The target is the bacterial phosphohistidine phosphatase SixA.

Target sequence: MRVYLVQHGEAHPEEVSPERELTPRGRGDVEQAAALLERCGVRVTKVYHSGKTRARQTAEFLARRLAPGIAPEALSGINPNDAVGPFAERMRGWSEDALVAGHMPFVGRLAALLVTGRETPPAVAFRPGSVACLERDAEGRWVVAWMLRPELLST

Starting minibinder sequence: MSEEERREIIAEFRREMERGIPGYPLPDLEGMSDEELLVFIENMVDDDTPLGRRAQEAYRRLRR

A model of the two together, with the target as the first chain:
């Protein structure tokens, strides 16, 4: 089973966008990732985000290609500085492939906790618009299958 | 922003990242423009932290 942890795309400063919507670059990064992942056959049946506009928009752009017909859902407990342990425990009950659009440092600490058993040091290095694919085996062990950072898609 | 303020913000960001996720790899912060640096910081930390608010305030002054 796979979970895709995503740091939201680059968002505007509050001065430019009071809701901190994605910048054109942030949107472009996410759309390029979505197009690549779709072509590679990546699909999910659950799409989650924090409820913050930048995470919701990121989830929506990804869902259009990776989960057609599935509406993204807001979850509590995945804000930037929320404790990762409770969420990791909830994930133990998951049986469907899912995408989670969230924030640093949360997604970095969560990935480390799942893969190594500790929230630090990091297992992967997120940047805005990054997608980490984590796989869970039959024994409940997590590995990083791959990490996609936006600079790999720039031309 | 002044070179001193820029150094203070970078140092504060490094401390915040070290507190939150020790050893996290960072890009070349010193090589960024002021605008790039502030946008990057705002996208890596919670808005509701002192550093998040400081970065937003510095961005407002940059836009003037």

Every structure and outcome here comes from computed predictions of the interface, and none from measurement.

Round 1 takes the starting design as the template. If P27A is engineered into it, the target is predicted to find it a far looser partner. The binder's loop residue Pro27 only grazes target Arg127, yet with alanine no reliable complex emerges. So light a contact hardly explains the loss; proline's rigidity may hold the loop in shape.

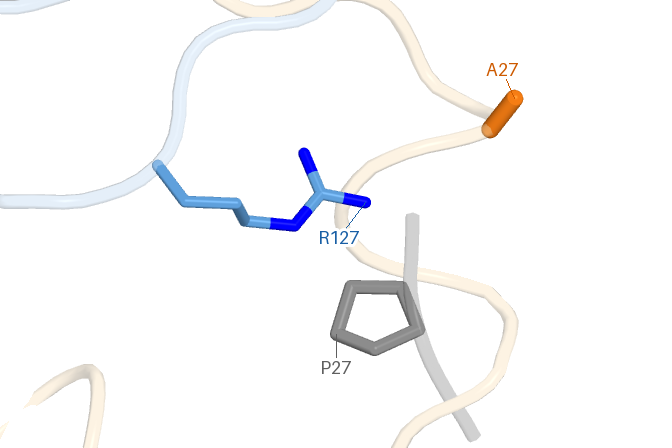
P27A laid onto the template's pose near target Arg127, with the old side chain gray, the new one orange and the target's residues blue. Only one of the repeated predictions is pictured each time, with dashes for its possible hydrogen bonds; the description keeps to bonds found in a majority of the models.

The P22Y variant is built from the template and is predicted to be the weaker binder. In the binder's loop, Pro22 rests on target Thr120, whereas tyrosine meets target Met104 in a shifted pose. Binder Asp46 and Asp48 gain polar contacts, but binder Ile21 leaves target Gly108, Arg109 and Thr120, apparently a poor trade.

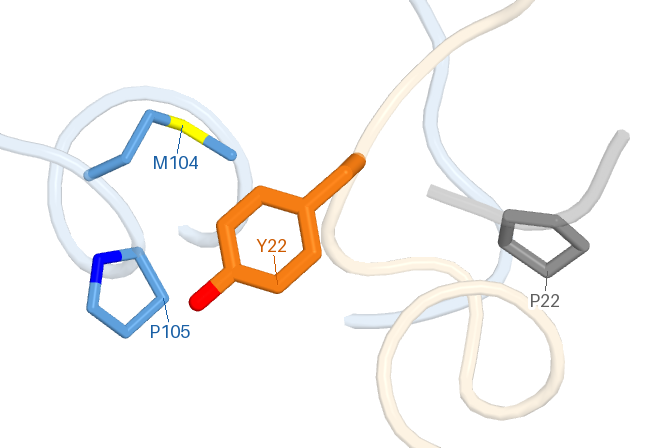
P22Y near target Met104 and Pro105, with the old binder laid onto the new pose.

Predicted affinity for the target after N43K: greatly reduced. Asn43, in the binder's second helix, lies against target Glu10 and Pro128, hydrogen-bonds to the backbone of target Ala11, and bonds through its own backbone to target Gln7. The lysine variant cannot be placed with confidence, suggesting that a long, charged side chain does not fit here.

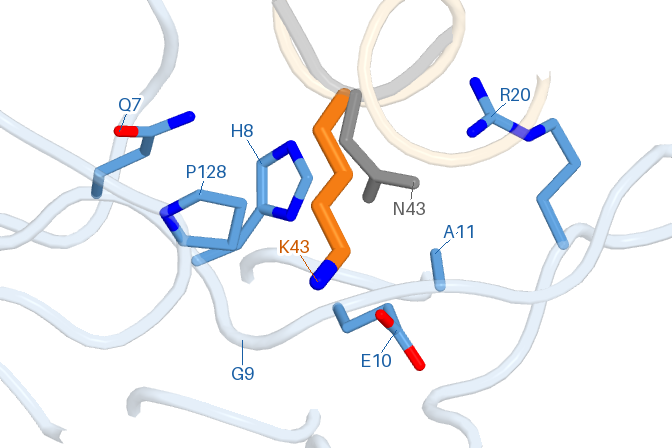
N43K laid onto the template's pose among target Gln7, Glu10, Ala11 and Pro128.

In round 4, the M44L variant is expected to engage the target far less strongly than the template does. Met44 of the binder's second helix touches target Met104, and so does leucine, so the contacts leave the drop unexplained. A flexible, unbranched chain may fit this surface better than a branched one.

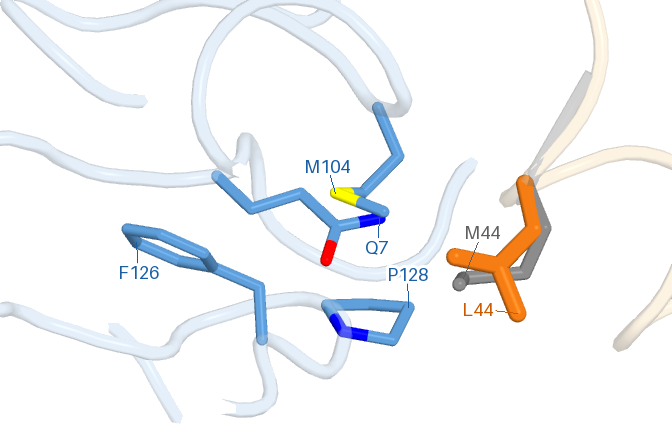
M44L beside target Gln7, Met104, Phe126 and Pro128.

Modeling suggests that Y24A, versus the template, greatly loosens binding. The binder's loop residue Tyr24 nestles against target Met104, Pro122 and Ala125 and hydrogen-bonds to the backbone of target Phe126. Alanine yields no dependable pose, probably because a methyl group cannot fill the space of the ring.

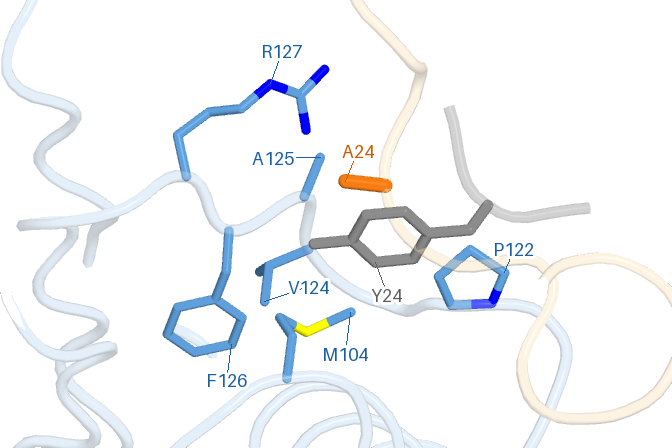
Y24A laid onto the template's pose near target Met104, Pro122, Ala125 and Phe126.

If D46Y is engineered into the binder, the target is expected to find it a looser partner. Asp46, in the loop after the binder's second helix, sits against target Pro80. Tyrosine leans on target Arg20 instead, and binder Asp47 loses its packing against that arginine. The ring may displace its neighbor, and gains elsewhere do not appear to compensate.

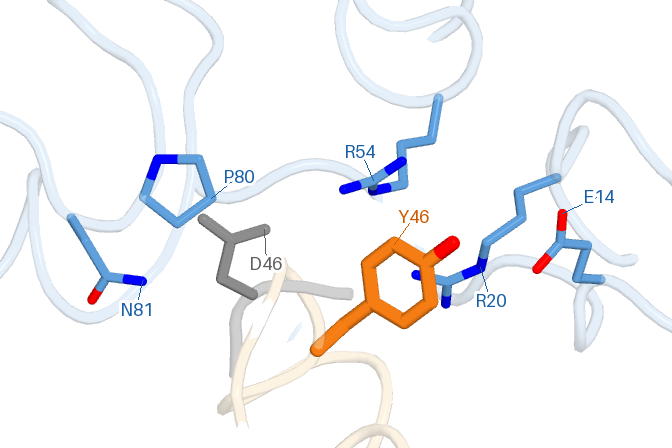
D46Y among target Glu14, Arg20, Arg54, Pro80 and Asn81.

The Y59F variant, built from the template, is predicted to be neither clearly stronger nor weaker. Tyr59, in the binder's third helix, covers target Pro13 and Val16. Phenylalanine keeps both and also reaches target Glu15, so the hydroxyl seems dispensable on this largely nonpolar patch. The template keeps tyrosine.

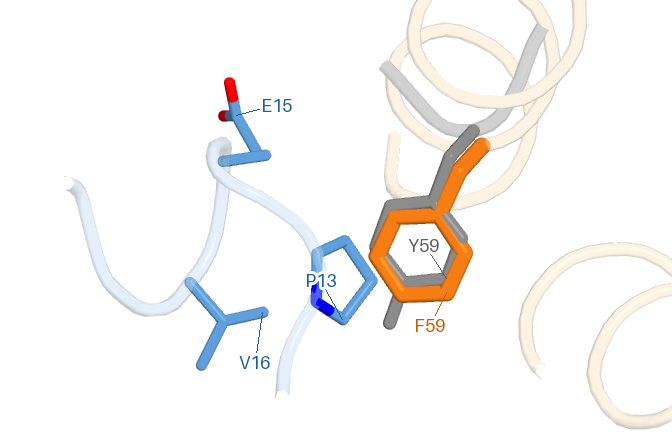
Y59F beside target Pro13, Glu15 and Val16.

Computed affinity for the target after N43S: reduced. Serine preserves the hydrogen bond from the binder's backbone to target Gln7, but gives up asparagine's contacts with target Glu10, Ala11 and Pro128. Taken with the lysine result, this suggests that the site needs both the length and the amide of asparagine.

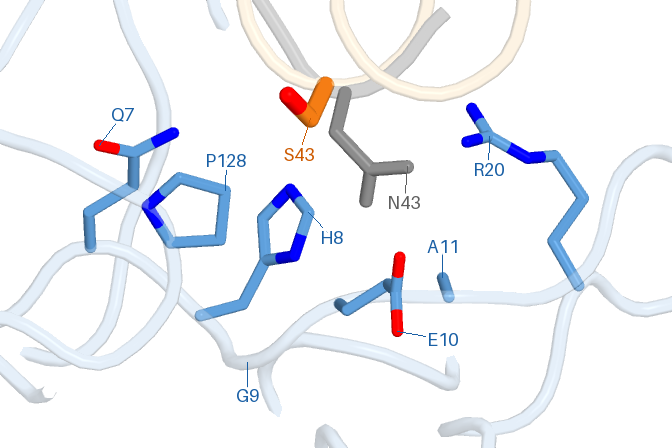
N43S among target Gln7, Glu10, Ala11 and Pro128.

In round 9, the Y24F variant is predicted to engage the target far more strongly than the template does. The ring stays against target Met104, Pro122 and Ala125, and exchanges its hydrogen bond to target Phe126 for packing. Binder Ile21 leaves target Thr120 and gains Met104, Pro105 and Pro122, while binder Asn43 loses target Pro128. Removing the hydroxyl may let the loop settle more snugly onto this hydrophobic patch. The variant becomes the template.

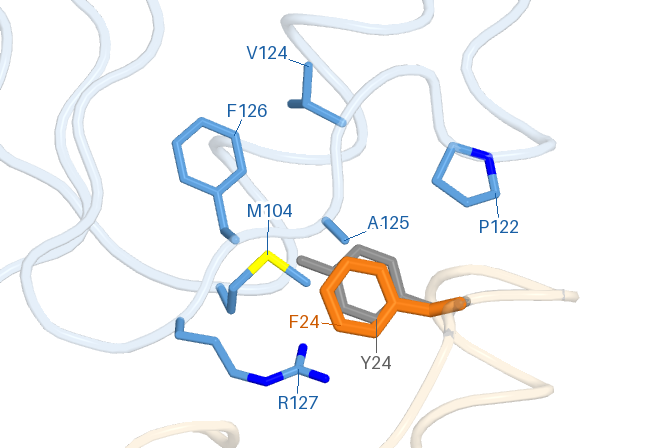
Y24F among target Met104, Pro122, Ala125 and Phe126.

The modeled complex suggests that Y59W, versus the new template, greatly loosens binding. Binder Tyr59 now spans target Pro13, Glu15 and Val16, of which tryptophan retains only Pro13. Binder Val39 also parts from target Pro13, and binder Gln56 from target Glu14. The larger ring may sit awkwardly on this target loop.

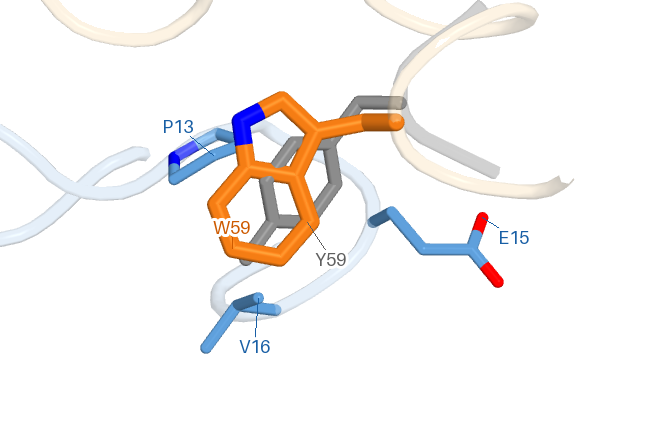
Y59W beside target Pro13, Glu15 and Val16.

If I21L is engineered into the binder's loop, the target is predicted to find it an essentially unchanged partner. Leucine keeps isoleucine's contacts with target Met104, Pro105, Gly108 and Arg109, dropping only Pro122. This surface seems to accept either branched hydrophobic shape. The replacement is not carried forward.

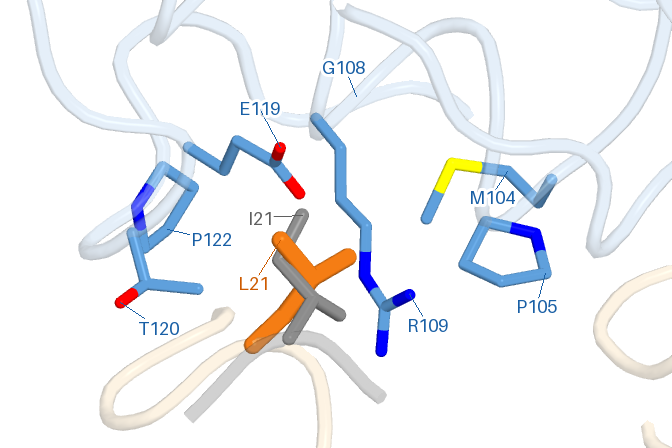
I21L near target Met104, Pro105, Gly108, Arg109 and Pro122.

The Y59M variant is built from the template and is computed to be much the weaker binder. Methionine touches target Pro13 but not Glu15 or Val16. As with tryptophan, binder Val39 loses target Pro13 and binder Gln56 loses its hydrogen bond to target Glu14. Binder Asp47 moves away from the like charge of that glutamate, but any relief appears insufficient.

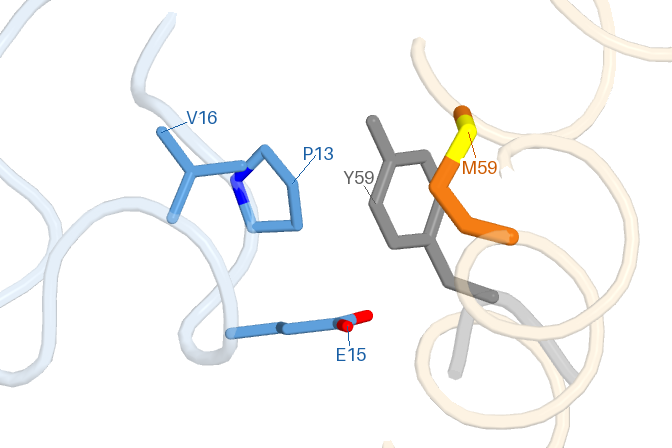
Y59M beside target Pro13, Glu15 and Val16.

Expected affinity for the target after F24H: about unchanged. Histidine matches phenylalanine's packing against target Met104, Pro122, Ala125 and Phe126, and adds a hydrogen bond to the Phe126 backbone. The salt bridge with target Arg20 passes from binder Asp47 to binder Asp46. A compact, flat ring seems to matter more than the hydrogen bond, which tyrosine also makes. The template keeps Phe24.

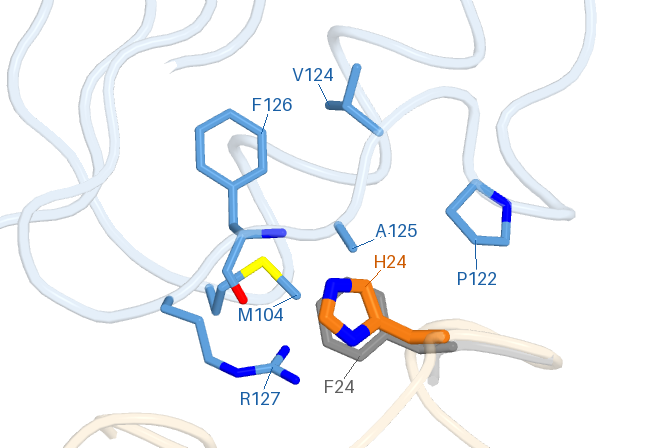
F24H among target Met104, Pro122, Ala125 and Phe126.

Round 14 repeats M44L, now alongside binder Phe24, and the variant is predicted to engage the target far less strongly than the template does. Leucine again keeps the contact with target Met104. Binder Asn43 regains target Pro128, while binder Gln56 lets go of target Glu14. The same drop on two templates points to methionine's shape, though the contacts do not show how.

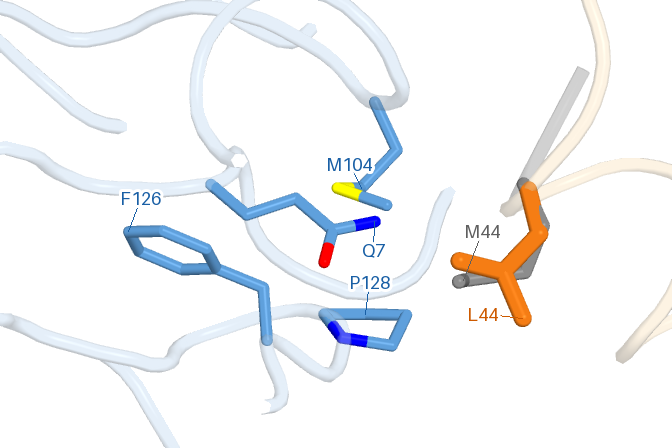
M44L near target Gln7, Met104, Phe126 and Pro128.

The modeled complex suggests that R19A does not appreciably change binding versus the template. Arg19, in the binder's first helix, merely brushes target Asn81, and alanine makes no lasting contact. Binder Ile21 swaps target Pro105 for Thr120. Position 19 appears peripheral, and the template retains arginine.

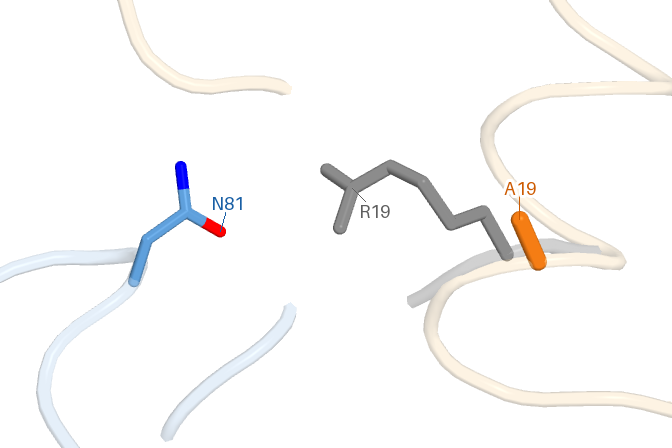
R19A near target Asn81.

If E42M is engineered into the binder's second helix, the target is predicted to find it a tighter partner. Like glutamate, methionine lies against target Pro13 and hydrogen-bonds through its backbone to target Arg20. Elsewhere, binder Arg53 gains a salt bridge with target Glu14. A nonpolar chain plausibly suits the proline ring better, and removing a negative charge may help beside this acidic target loop. E42M joins Y24F in the template.

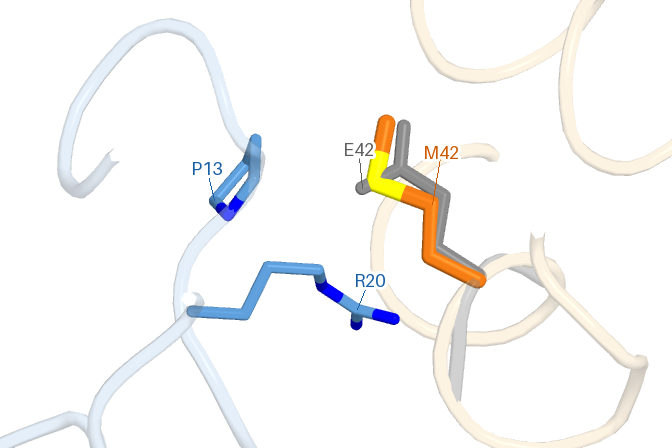
E42M beside target Pro13 and Arg20.

The I21L variant is rebuilt from this template and is expected to be neither noticeably stronger nor weaker. This time leucine retains all of isoleucine's target partners: Met104, Pro105, Gly108, Arg109 and Pro122. The two side chains again look interchangeable, and binder Ile21 stays.

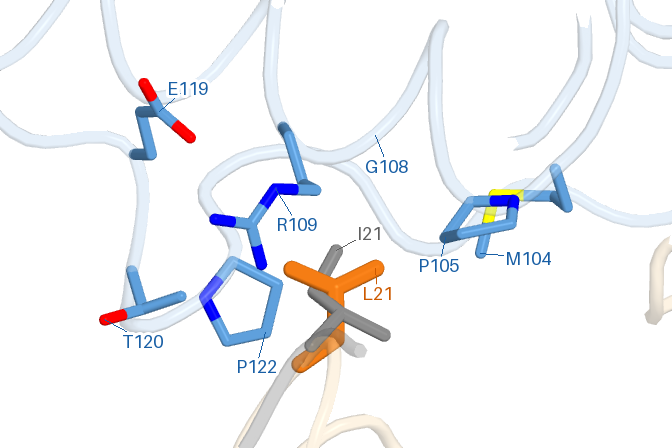
I21L among target Met104, Pro105, Gly108, Arg109 and Pro122.

Predicted affinity for the target after F24R: sharply reduced. Of the ring's target partners, arginine keeps only Pro122, and binder Ile21 comes away from target Met104, Gly108 and Arg109. A long, charged chain is probably costly to bury in this hydrophobic site and seems to unseat the neighboring part of the binder's loop.

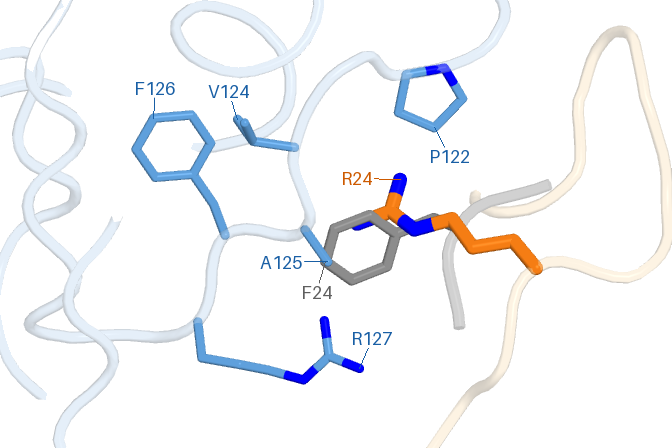
F24R near target Pro122, Ala125 and Phe126, with the old binder laid onto the new pose.

In round 19, the Y59L variant is computed to engage the target about as strongly as the template does. Leucine holds target Pro13 but loses Glu15 and Val16, and binder Pro25, Val39 and Arg53 also lose contacts. New packing by binder Met42, Met44 and Gln56, on target His12, Pro128 and Pro13 respectively, may compensate. Tryptophan and methionine, tried on the previous template, also touch only target Pro13, so that reduced coverage cannot alone explain their drops. The template is unchanged.

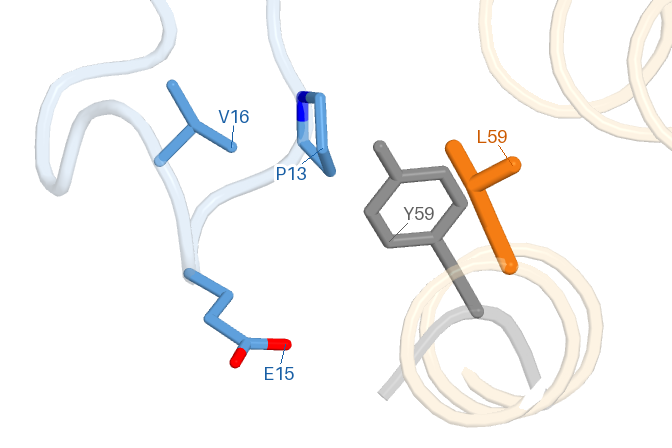
Y59L beside target Pro13, Glu15 and Val16.

The best design overall is Y24F+E42M, which has a confidently modeled interface and is predicted to bind far better than the starting design.

Final sequence: MSEEERREIIAEFRREMERGIPGFPLPDLEGMSDEELLVFIMNMVDDDTPLGRRAQEAYRRLRR

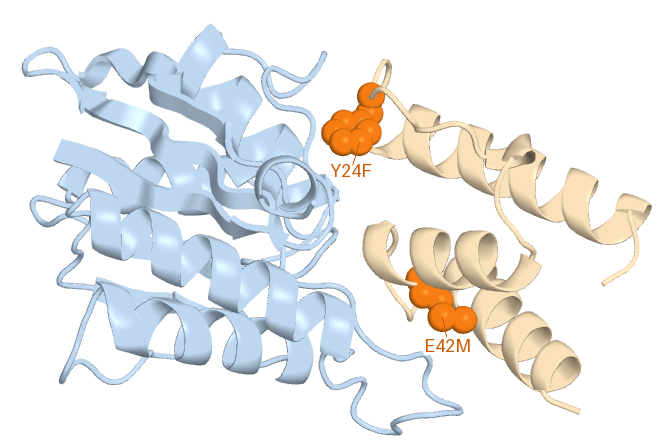
The whole final complex, with the target pale blue, the binder pale orange and the Y24F+E42M side chains as orange spheres.

The predictions favor a binder loop that covers the hydrophobic patch around target Met104, Pro122, Ala125 and Phe126. Binder position 24 does best with a compact aromatic ring, phenylalanine or histidine; tyrosine is much poorer, and alanine and arginine are to be avoided. Isoleucine or leucine serves at binder position 21, and the loop's Pro22 and Pro27 are best kept.

In and after the binder's second helix, they favor methionine over glutamate at 42, asparagine over serine or lysine at 43, methionine over leucine at 44, and aspartate over tyrosine at 46. Salt bridges from binder Asp47 to target Arg20 and Arg54, and from binder Arg53 and Arg60 to target Glu14 and Glu15, round out the modeled interface, though no replacement tests them directly. Against target Pro13, binder position 59 takes tyrosine, with phenylalanine and leucine each comparable on the template where it is tried, while tryptophan and methionine are strongly disfavored.